Engineer: The target is dynein light chain roadblock from Parabasalia, possibly a single domain of it: MSEVDQTLKRIVGNKSVDGILVLDGKNKVTHAALKQFEQNKVAEKLSPLIEKARCMVRDLDPTNDLTFLRIRADNYEILVSPGDDYTLIVFQKVTPLEL

The starting minibinder is: SYSFLDILKIIEIYINRPPGSKLPKEAAKEIKKLAAKGGKPYIEIEARKRDDKDIDKANLRIYIFFNTDDKKAEVIVVPN

Modelled complex:
Amino acid sequence: MSEVDQTLKRIVGNKSVDGILVLDGKNKVTHAALKQFEQNKVAEKLSPLIEKARCMVRDLDPTNDLTFLRIRADNYEILVSPGDDYTLIVFQKVTPLEL
Amino acid sequence: SYSFLDILKIIEIYINRPPGSKLPKEAAKEIKKLAAKGGKPYIEIEARKRDDKDIDKANLRIYIFFNTDDKKAEVIVVPN
Repeated sequence: MSEVDQTLKRIVGNKSVDGILVLDGKNKVTHAALKQFEQNKVAEKLSPLIEKARCMVRDLDPTNDLTFLRIRADNYEILVSPGDDYTLIVFQKVTPLEL
Repeated sequence: SYSFLDILKIIEIYINRPPGSKLPKEAAKEIKKLAAKGGKPYIEIEARKRDDKDIDKANLRIYIFFNTDDKKAEVIVVPN
């Protein structure tokens, strides 16, 4: 079993992980395990946000690349890591943060 | 310069990482307080230097905290 397969299995095996989406360099879905959302609509809504974050990072300091984006609400979050050829998106149930 | 394995490892870091981890202590305290306070929604944006292979630590973190009560956003930029 490759290290990619092992790491992916750990991520999807986490009980809090609710779904996964992988986009290619054209932001087209190449893999999806989503039961609550339509994969093409999610990719369509998230891609402009990811691109704006990438541009913001580059505008602030062009020697940096966007490597991680979290969108967090009360009980749910979306984790994004864009790479050279793929973008990984993970959907996770979380508990609200308290003091 | 991030392979599919790299982005898998980056995501795995953050699945169980509380906000503010691996930041200087003063910045980490502020981020943790804002994140915990009333469960405010937020966006975390993290950047690394091109070709830096230390994936445990971001070079730049930006937090945008949304306060639904007064319709304000607080932006915190933490350079390394």

Analyst: All structures and binding effects discussed here are inferred by computation, not observed in experiments.

Engineer: What does D6E do in the binder's first helix?

Analyst: Predicted binding is stronger, so this variant becomes the parent. Neither aspartate nor glutamate keeps a steady contact with the target. Elsewhere, binder I15 settles against target Q92, and binder R17 forms a hydrogen bond to target R70. Glutamate generally suits helices better than aspartate, so the benefit may come indirectly from a steadier helix.

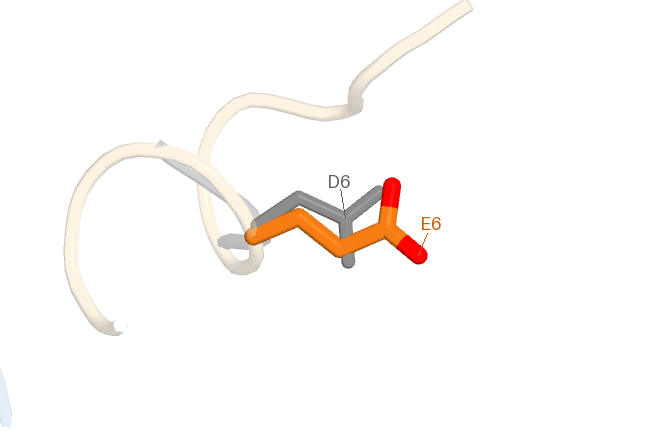
D6E, with no target residue near enough to draw; close-ups show the old side chain in gray, the new one in orange and target residues in blue. Throughout, dashed lines are the polar contacts of just the one model drawn; some don't hold up in repeat predictions, and the text doesn't count them.

Engineer: With E6 in place, what about Y14G in the first helix, plus S21K and R50K in loops?

Analyst: Together they give a predicted loss. Glycine removes the ring that lay against target F68, and lysine at 50 lacks the arginine's salt bridge to target D65. Position 21 has no lasting contact either way. Both lost interactions could matter, but this variant cannot separate them.

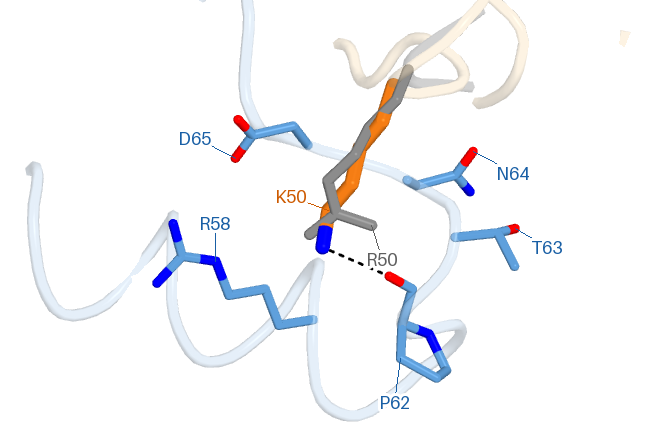
R50K with target R58, P62, T63, N64 and D65.

Engineer: How does the parent respond to F4L in the first helix, P19S in the following loop and E46L in the first strand?

Analyst: Computed binding goes down. The smaller L4 still touches target V4 and Y86 but no longer reaches V22. S19 exchanges a nonpolar contact with target L97 for hydrogen bonds to R72 and E77. L46 keeps its backbone pairing with the target but drops an additional hydrogen bond to T67. No single substitution can be blamed.

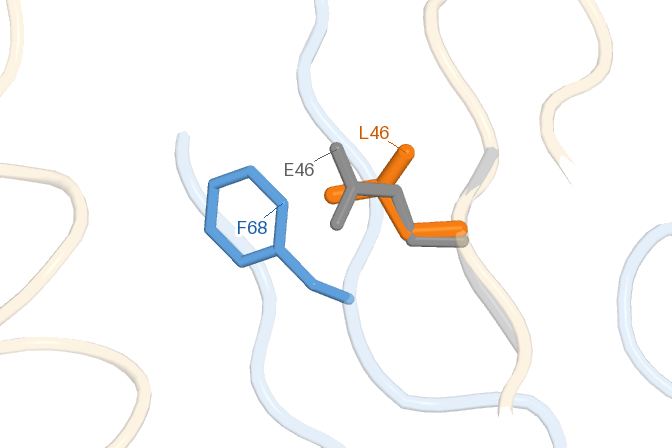
E46L beside target F68.

Engineer: And Y2K, F4I and L8F, near the binder's N-terminus?

Analyst: Predicted affinity is about the same, so the parent stays. K2 gives up the tyrosine's contacts with target T67 and D84 and instead bonds to the backbone of L66 and P82. I4 retains only target Y86, while F8 occupies much the same nonpolar patch as the leucine. This end seems adaptable, although gains and losses could be cancelling.

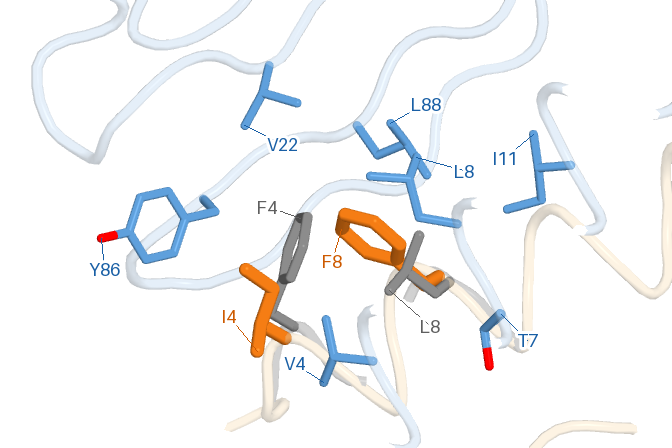
L8F and F4I among target V4, T7, L8, I11, V22, Y86 and L88.

Engineer: What happens with I43E in the first strand?

Analyst: The predicted loss is large. Both side chains touch target I71, but glutamate puts a charge against that hydrocarbon. The likely cost is stripping water from a carboxylate with no compensating partner. Neighboring binder Y42 also loses its side-chain contact with target R70.

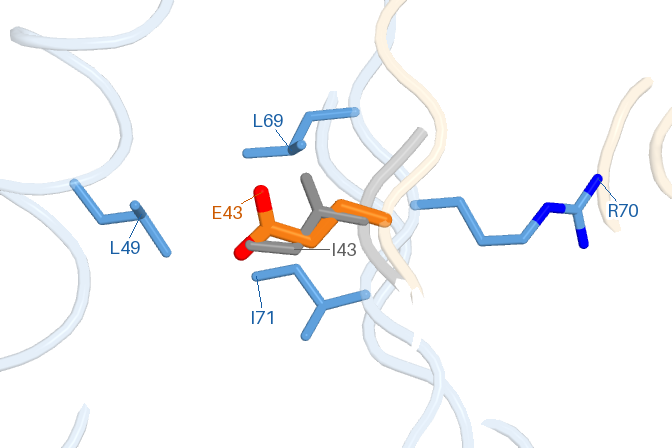
I43E with target L49, L69, R70 and I71.

Engineer: Suppose we combine I7Q in the first helix, R17Q in the loop and R48T in the first strand.

Analyst: Predicted binding is much weaker. Binder I7 nestles among target S81, G83, Y86, T87 and L88. Glutamine finds backbone hydrogen bonds there, but these may be poor compensation for burying a polar group. Q17 loses the arginine's hydrogen bond to target R70, while T48 preserves the contacts with D65 and T67. I suspect position 7, though it is not isolated here.

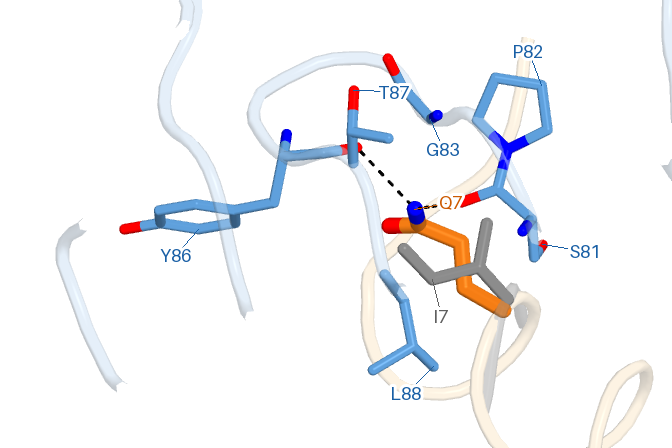
I7Q with target S81, P82, G83, Y86, T87 and L88.

Engineer: What about I7L alone?

Analyst: Computed binding is essentially unchanged, and the parent keeps isoleucine. Leucine stays against target S81, G83 and Y86 and adds a backbone hydrogen bond to S81, while losing touch with T87 and L88. The site apparently accepts another shape of similarly sized nonpolar side chain.

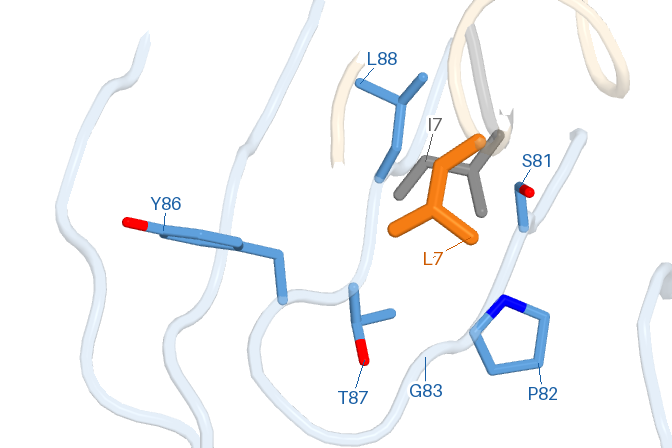
I7L with target S81, P82, G83, Y86, T87 and L88.

Engineer: In the first strand, what does Y42I do?

Analyst: It is predicted to impair binding severely. The tyrosine lies against target R70 and R72, and its backbone pairs with R72. Isoleucine preserves only that pairing. An aromatic ring offers arginines a broad, electron-rich face, which a short branched side chain probably cannot replace.

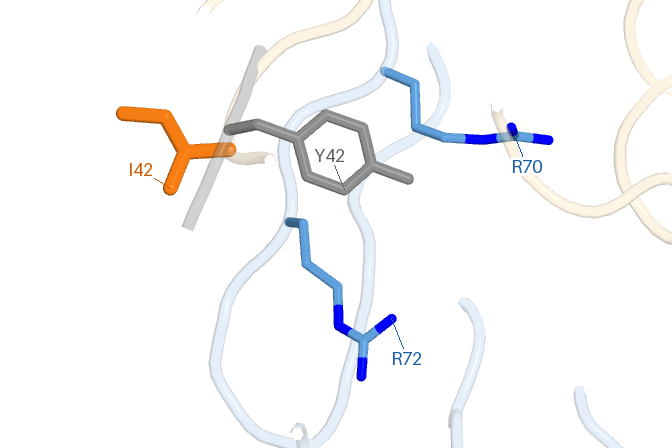
Y42I beside target R70 and R72.

Engineer: And Y42E, placing a negative charge near those arginines?

Analyst: Predicted affinity is again far lower. Glutamate keeps the backbone pairing with target R72 but makes no salt bridge to either arginine. With both replacements losing the ring's contacts, I infer that its flat surface matters, and that an opposite charge nearby is not enough.

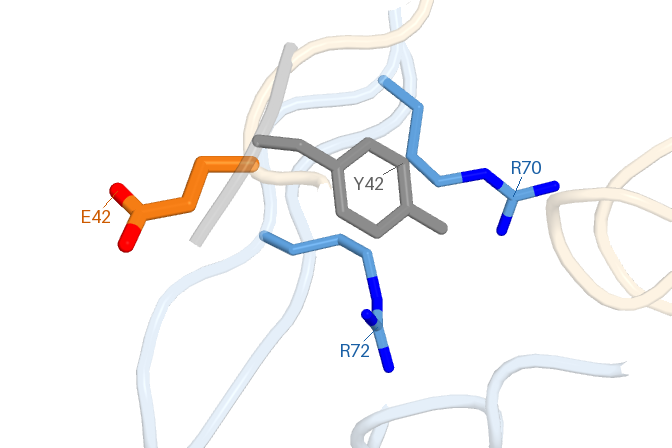
Y42E beside target R70 and R72.

Engineer: How does I10T fare in the first helix?

Analyst: Predicted binding is weaker. Threonine still meets target F68, as isoleucine does, and also touches S81, so the contacts alone do not explain it. A smaller, more polar side chain may cover the phenyl ring less well, and threonine is also less comfortable in a helix.

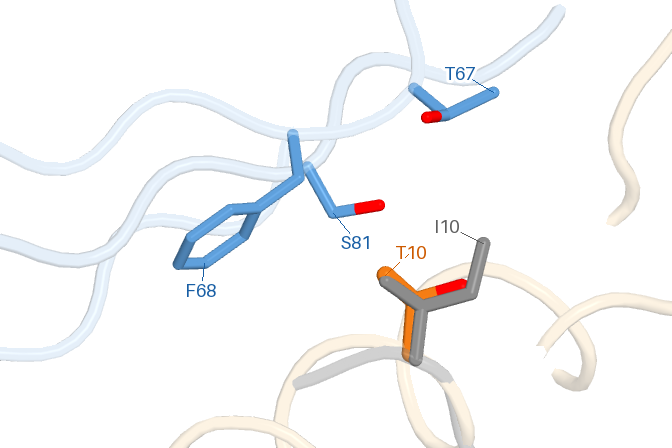
I10T with target T67, F68 and S81.

Engineer: What comes of I45W in the first strand?

Analyst: Computed binding goes down sharply. Isoleucine rests against A53 and M56 on a target helix. Tryptophan keeps these partners and extends to target L66 and L69. Reaching more residues need not mean fitting better, and the bulky ring may crowd the space beside the paired strands.

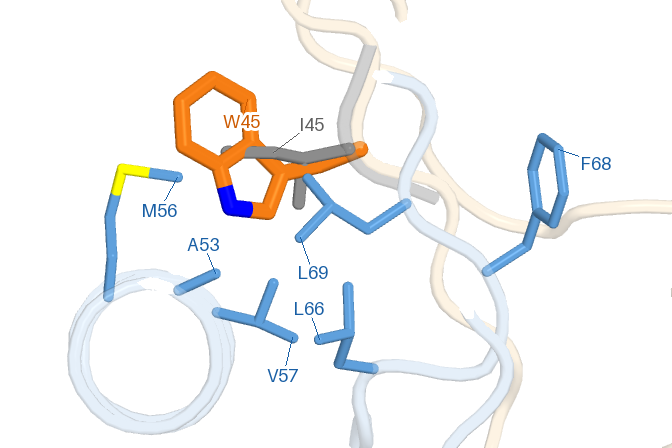
I45W among target A53, M56, V57, L66, F68 and L69.

Engineer: Take I11L and Y14W in the first helix, together with R50Q in the loop.

Analyst: That combination brings a large predicted loss. Binder I11 sits in a mostly nonpolar patch formed by target F68, L79, V80, S81, L88 and V90, and leucine loses touch with V80. W14 keeps target F68 and adds R70. Neutral Q50 retains the backbone bonds but cannot form the salt bridge to target D65. Their separate effects are unresolved.

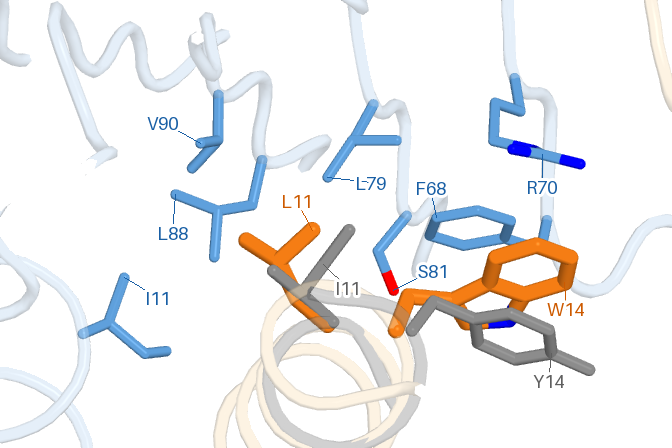
I11L and Y14W with target I11, F68, R70, L79, S81, L88 and V90.

Engineer: What if I11L comes with K32F in the second helix and E44F in the first strand?

Analyst: Predicted binding is much weaker here too. Binder L11 now misses both target F68 and V80. F44 touches target F68 and R70 but sacrifices the glutamate's salt bridge to R70. F32 rests on target L99, which the lysine only grazes. Having I11L in both variants makes it a suspect, but each also removes a salt bridge.

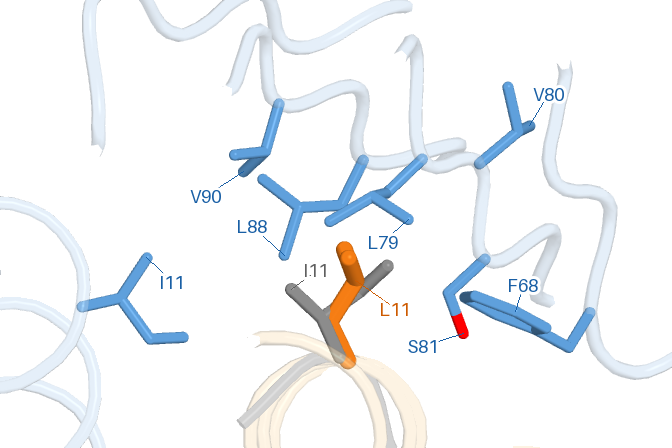
I11L with target I11, F68, L79, V80, S81, L88 and V90.

Engineer: How about I15Q at the end of the first helix, K32R in the second helix and R48V in the first strand?

Analyst: These are predicted to improve binding, and all three carry forward in the new parent. Q15 keeps the isoleucine's contact with target I11, reaches L79, and adds hydrogen bonds to Q92 and the backbone of target I11. An amide plausibly suits this partly polar rim. R32 lies more closely against target L97. V48 loses a hydrogen bond to target T67 but keeps the backbone pairing with D65, and valine generally favors strands. The credit belongs to the set.

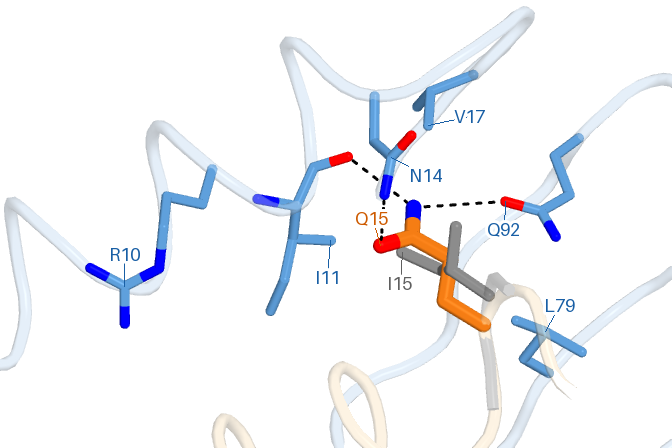
I15Q with target R10, I11, N14, V17, L79 and Q92.

Engineer: On that parent, what does I31M do in the second helix?

Analyst: Predicted affinity is far lower, although neither residue has a steady target contact. Elsewhere, binder Q15 loses its backbone hydrogen bond to target Q92, and binder N16 loses its bond to target N14. Methionine might disturb the binder's internal packing and shift the first helix, but the contacts do not establish a cause.

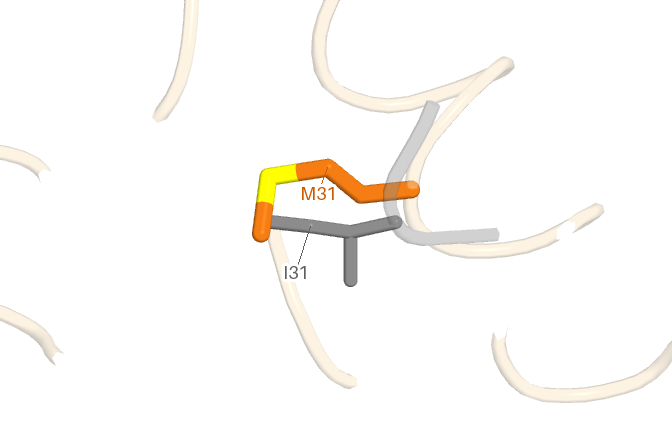
I31M, with no target residue close enough to be drawn.

Engineer: What does R50K do by itself?

Analyst: It gives a predicted loss. Lysine keeps the hydrogen bonds to the backbone of target P62 and T63 and lies along T63, N64 and D65, but the salt bridge to D65 disappears. Since the charge is unchanged, arginine's reach and forked tip probably matter. The earlier lysine and glutamine variants lack that bridge too.

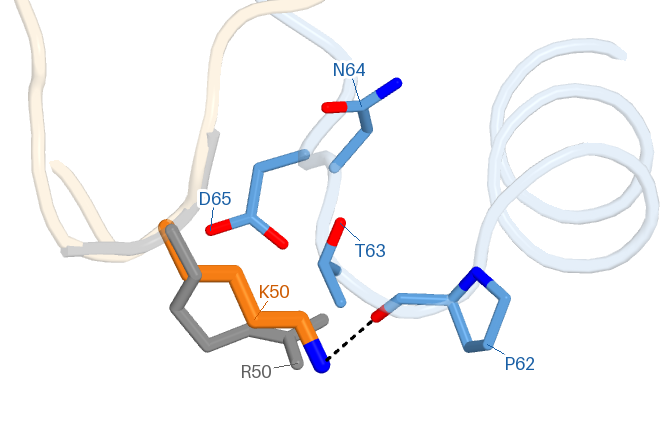
R50K with target P62, T63, N64 and D65.

Engineer: And the loop substitution S21K by itself?

Analyst: Computed binding goes down. Neither serine nor lysine contacts the target steadily, so the interface offers no clear explanation. An effect on the loop's shape is possible. Both this substitution and R50K may therefore have contributed to the predicted loss when they accompanied Y14G.

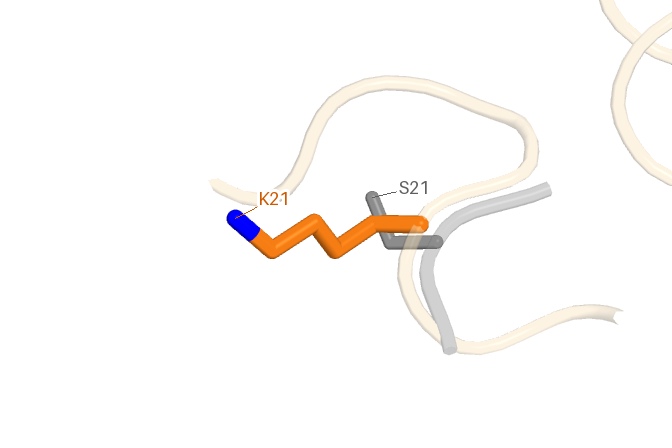
S21K, with no target residue within drawing range.

Engineer: What is the effect of E46M in the first strand?

Analyst: Predicted binding is weaker. Methionine preserves the backbone pairing with target T67 and F68 and still touches the F68 ring. Like leucine earlier, it loses the additional hydrogen bond to T67. That suggests glutamate's polar end does something here that a nonpolar side chain cannot.

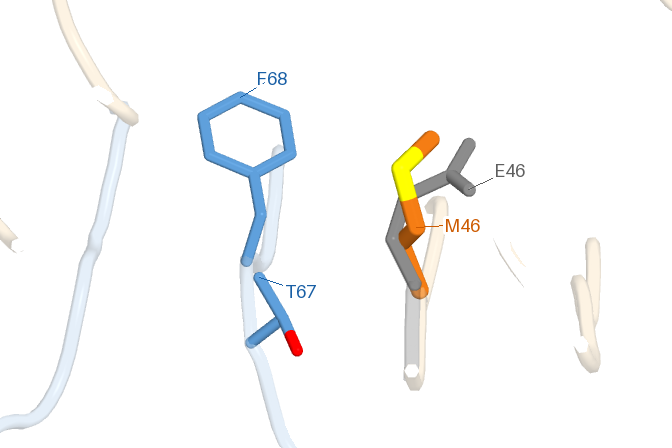
E46M beside target T67 and F68.

Engineer: How does P19E fare in the loop after the first helix?

Analyst: It is predicted to impair binding greatly. Glutamate keeps the proline's contact with target L97 and even adds a salt bridge to R72, so the contacts do not account for the result. Proline may hold the loop in a useful shape. That would also fit the earlier variant containing P19S, where new polar bonds likewise accompany a predicted loss.

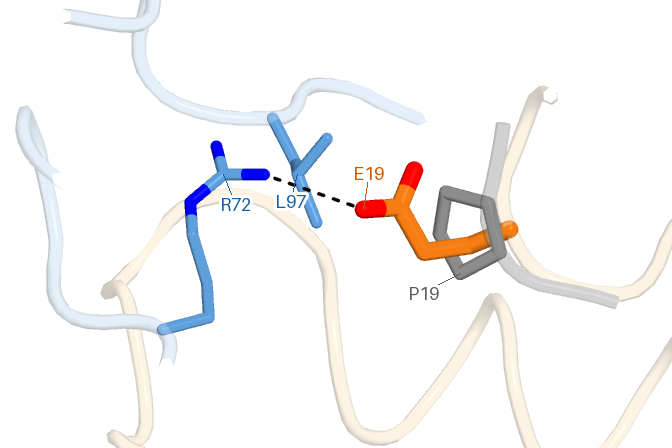
P19E with target R72 and L97.

Engineer: Which design comes out best overall?

Analyst: The one carrying D6E, I15Q, K32R and R48V. Its predicted binding is much stronger than the starting design's, and its interface is modelled with confidence.

Its sequence is: SYSFLEILKIIEIYQNRPPGSKLPKEAAKEIRKLAAKGGKPYIEIEAVKRDDKDIDKANLRIYIFFNTDDKKAEVIVVPN

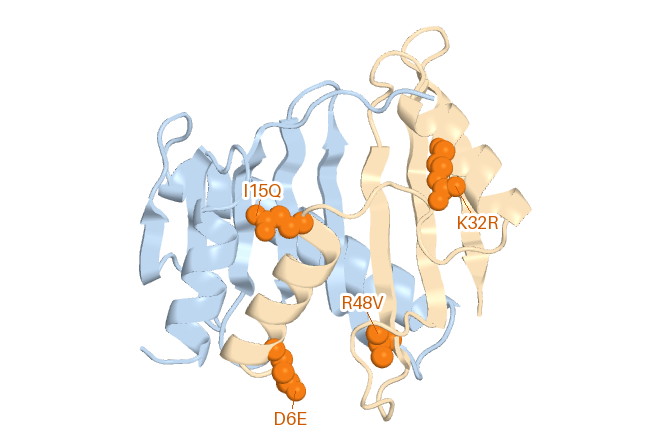
The final complex, with the target in pale blue, the binder in pale orange and side chains that differ from the start as orange spheres.

Engineer: What does this target want from a binder?

Analyst: The predictions favor a helix covering its nonpolar face, together with a strand pairing along target D65 to R72. On the helix, binder positions 4, 7, 8, 10 and 11 supply nonpolar side chains to the region around target V4, F68, L79, Y86 and L88, and binder Y14 adds a ring against F68. Position 7 accepts isoleucine or leucine, position 10 prefers isoleucine to threonine, and isoleucine is the safer choice at 11. At the rim, the favored design has glutamine at 15, bonding to target Q92, along with R32 and V48, though their individual value is unknown.

Along the binder's strand, the predictions favor tyrosine at 42 against target R70 and R72, and moderately sized nonpolar residues at 43 and 45. They also support glutamate at 46 by target T67, arginine at 50 for target D65 and, less certainly, glutamate at 44 for target R70.

They argue against a charge at 43, a bulky ring at 45, and removing the ring at 42. They also favor keeping binder E6, P19, S21 and I31, which may shape the binder while touching the target little or not at all. Extra contacts, even a new salt bridge, do not guarantee a predicted gain.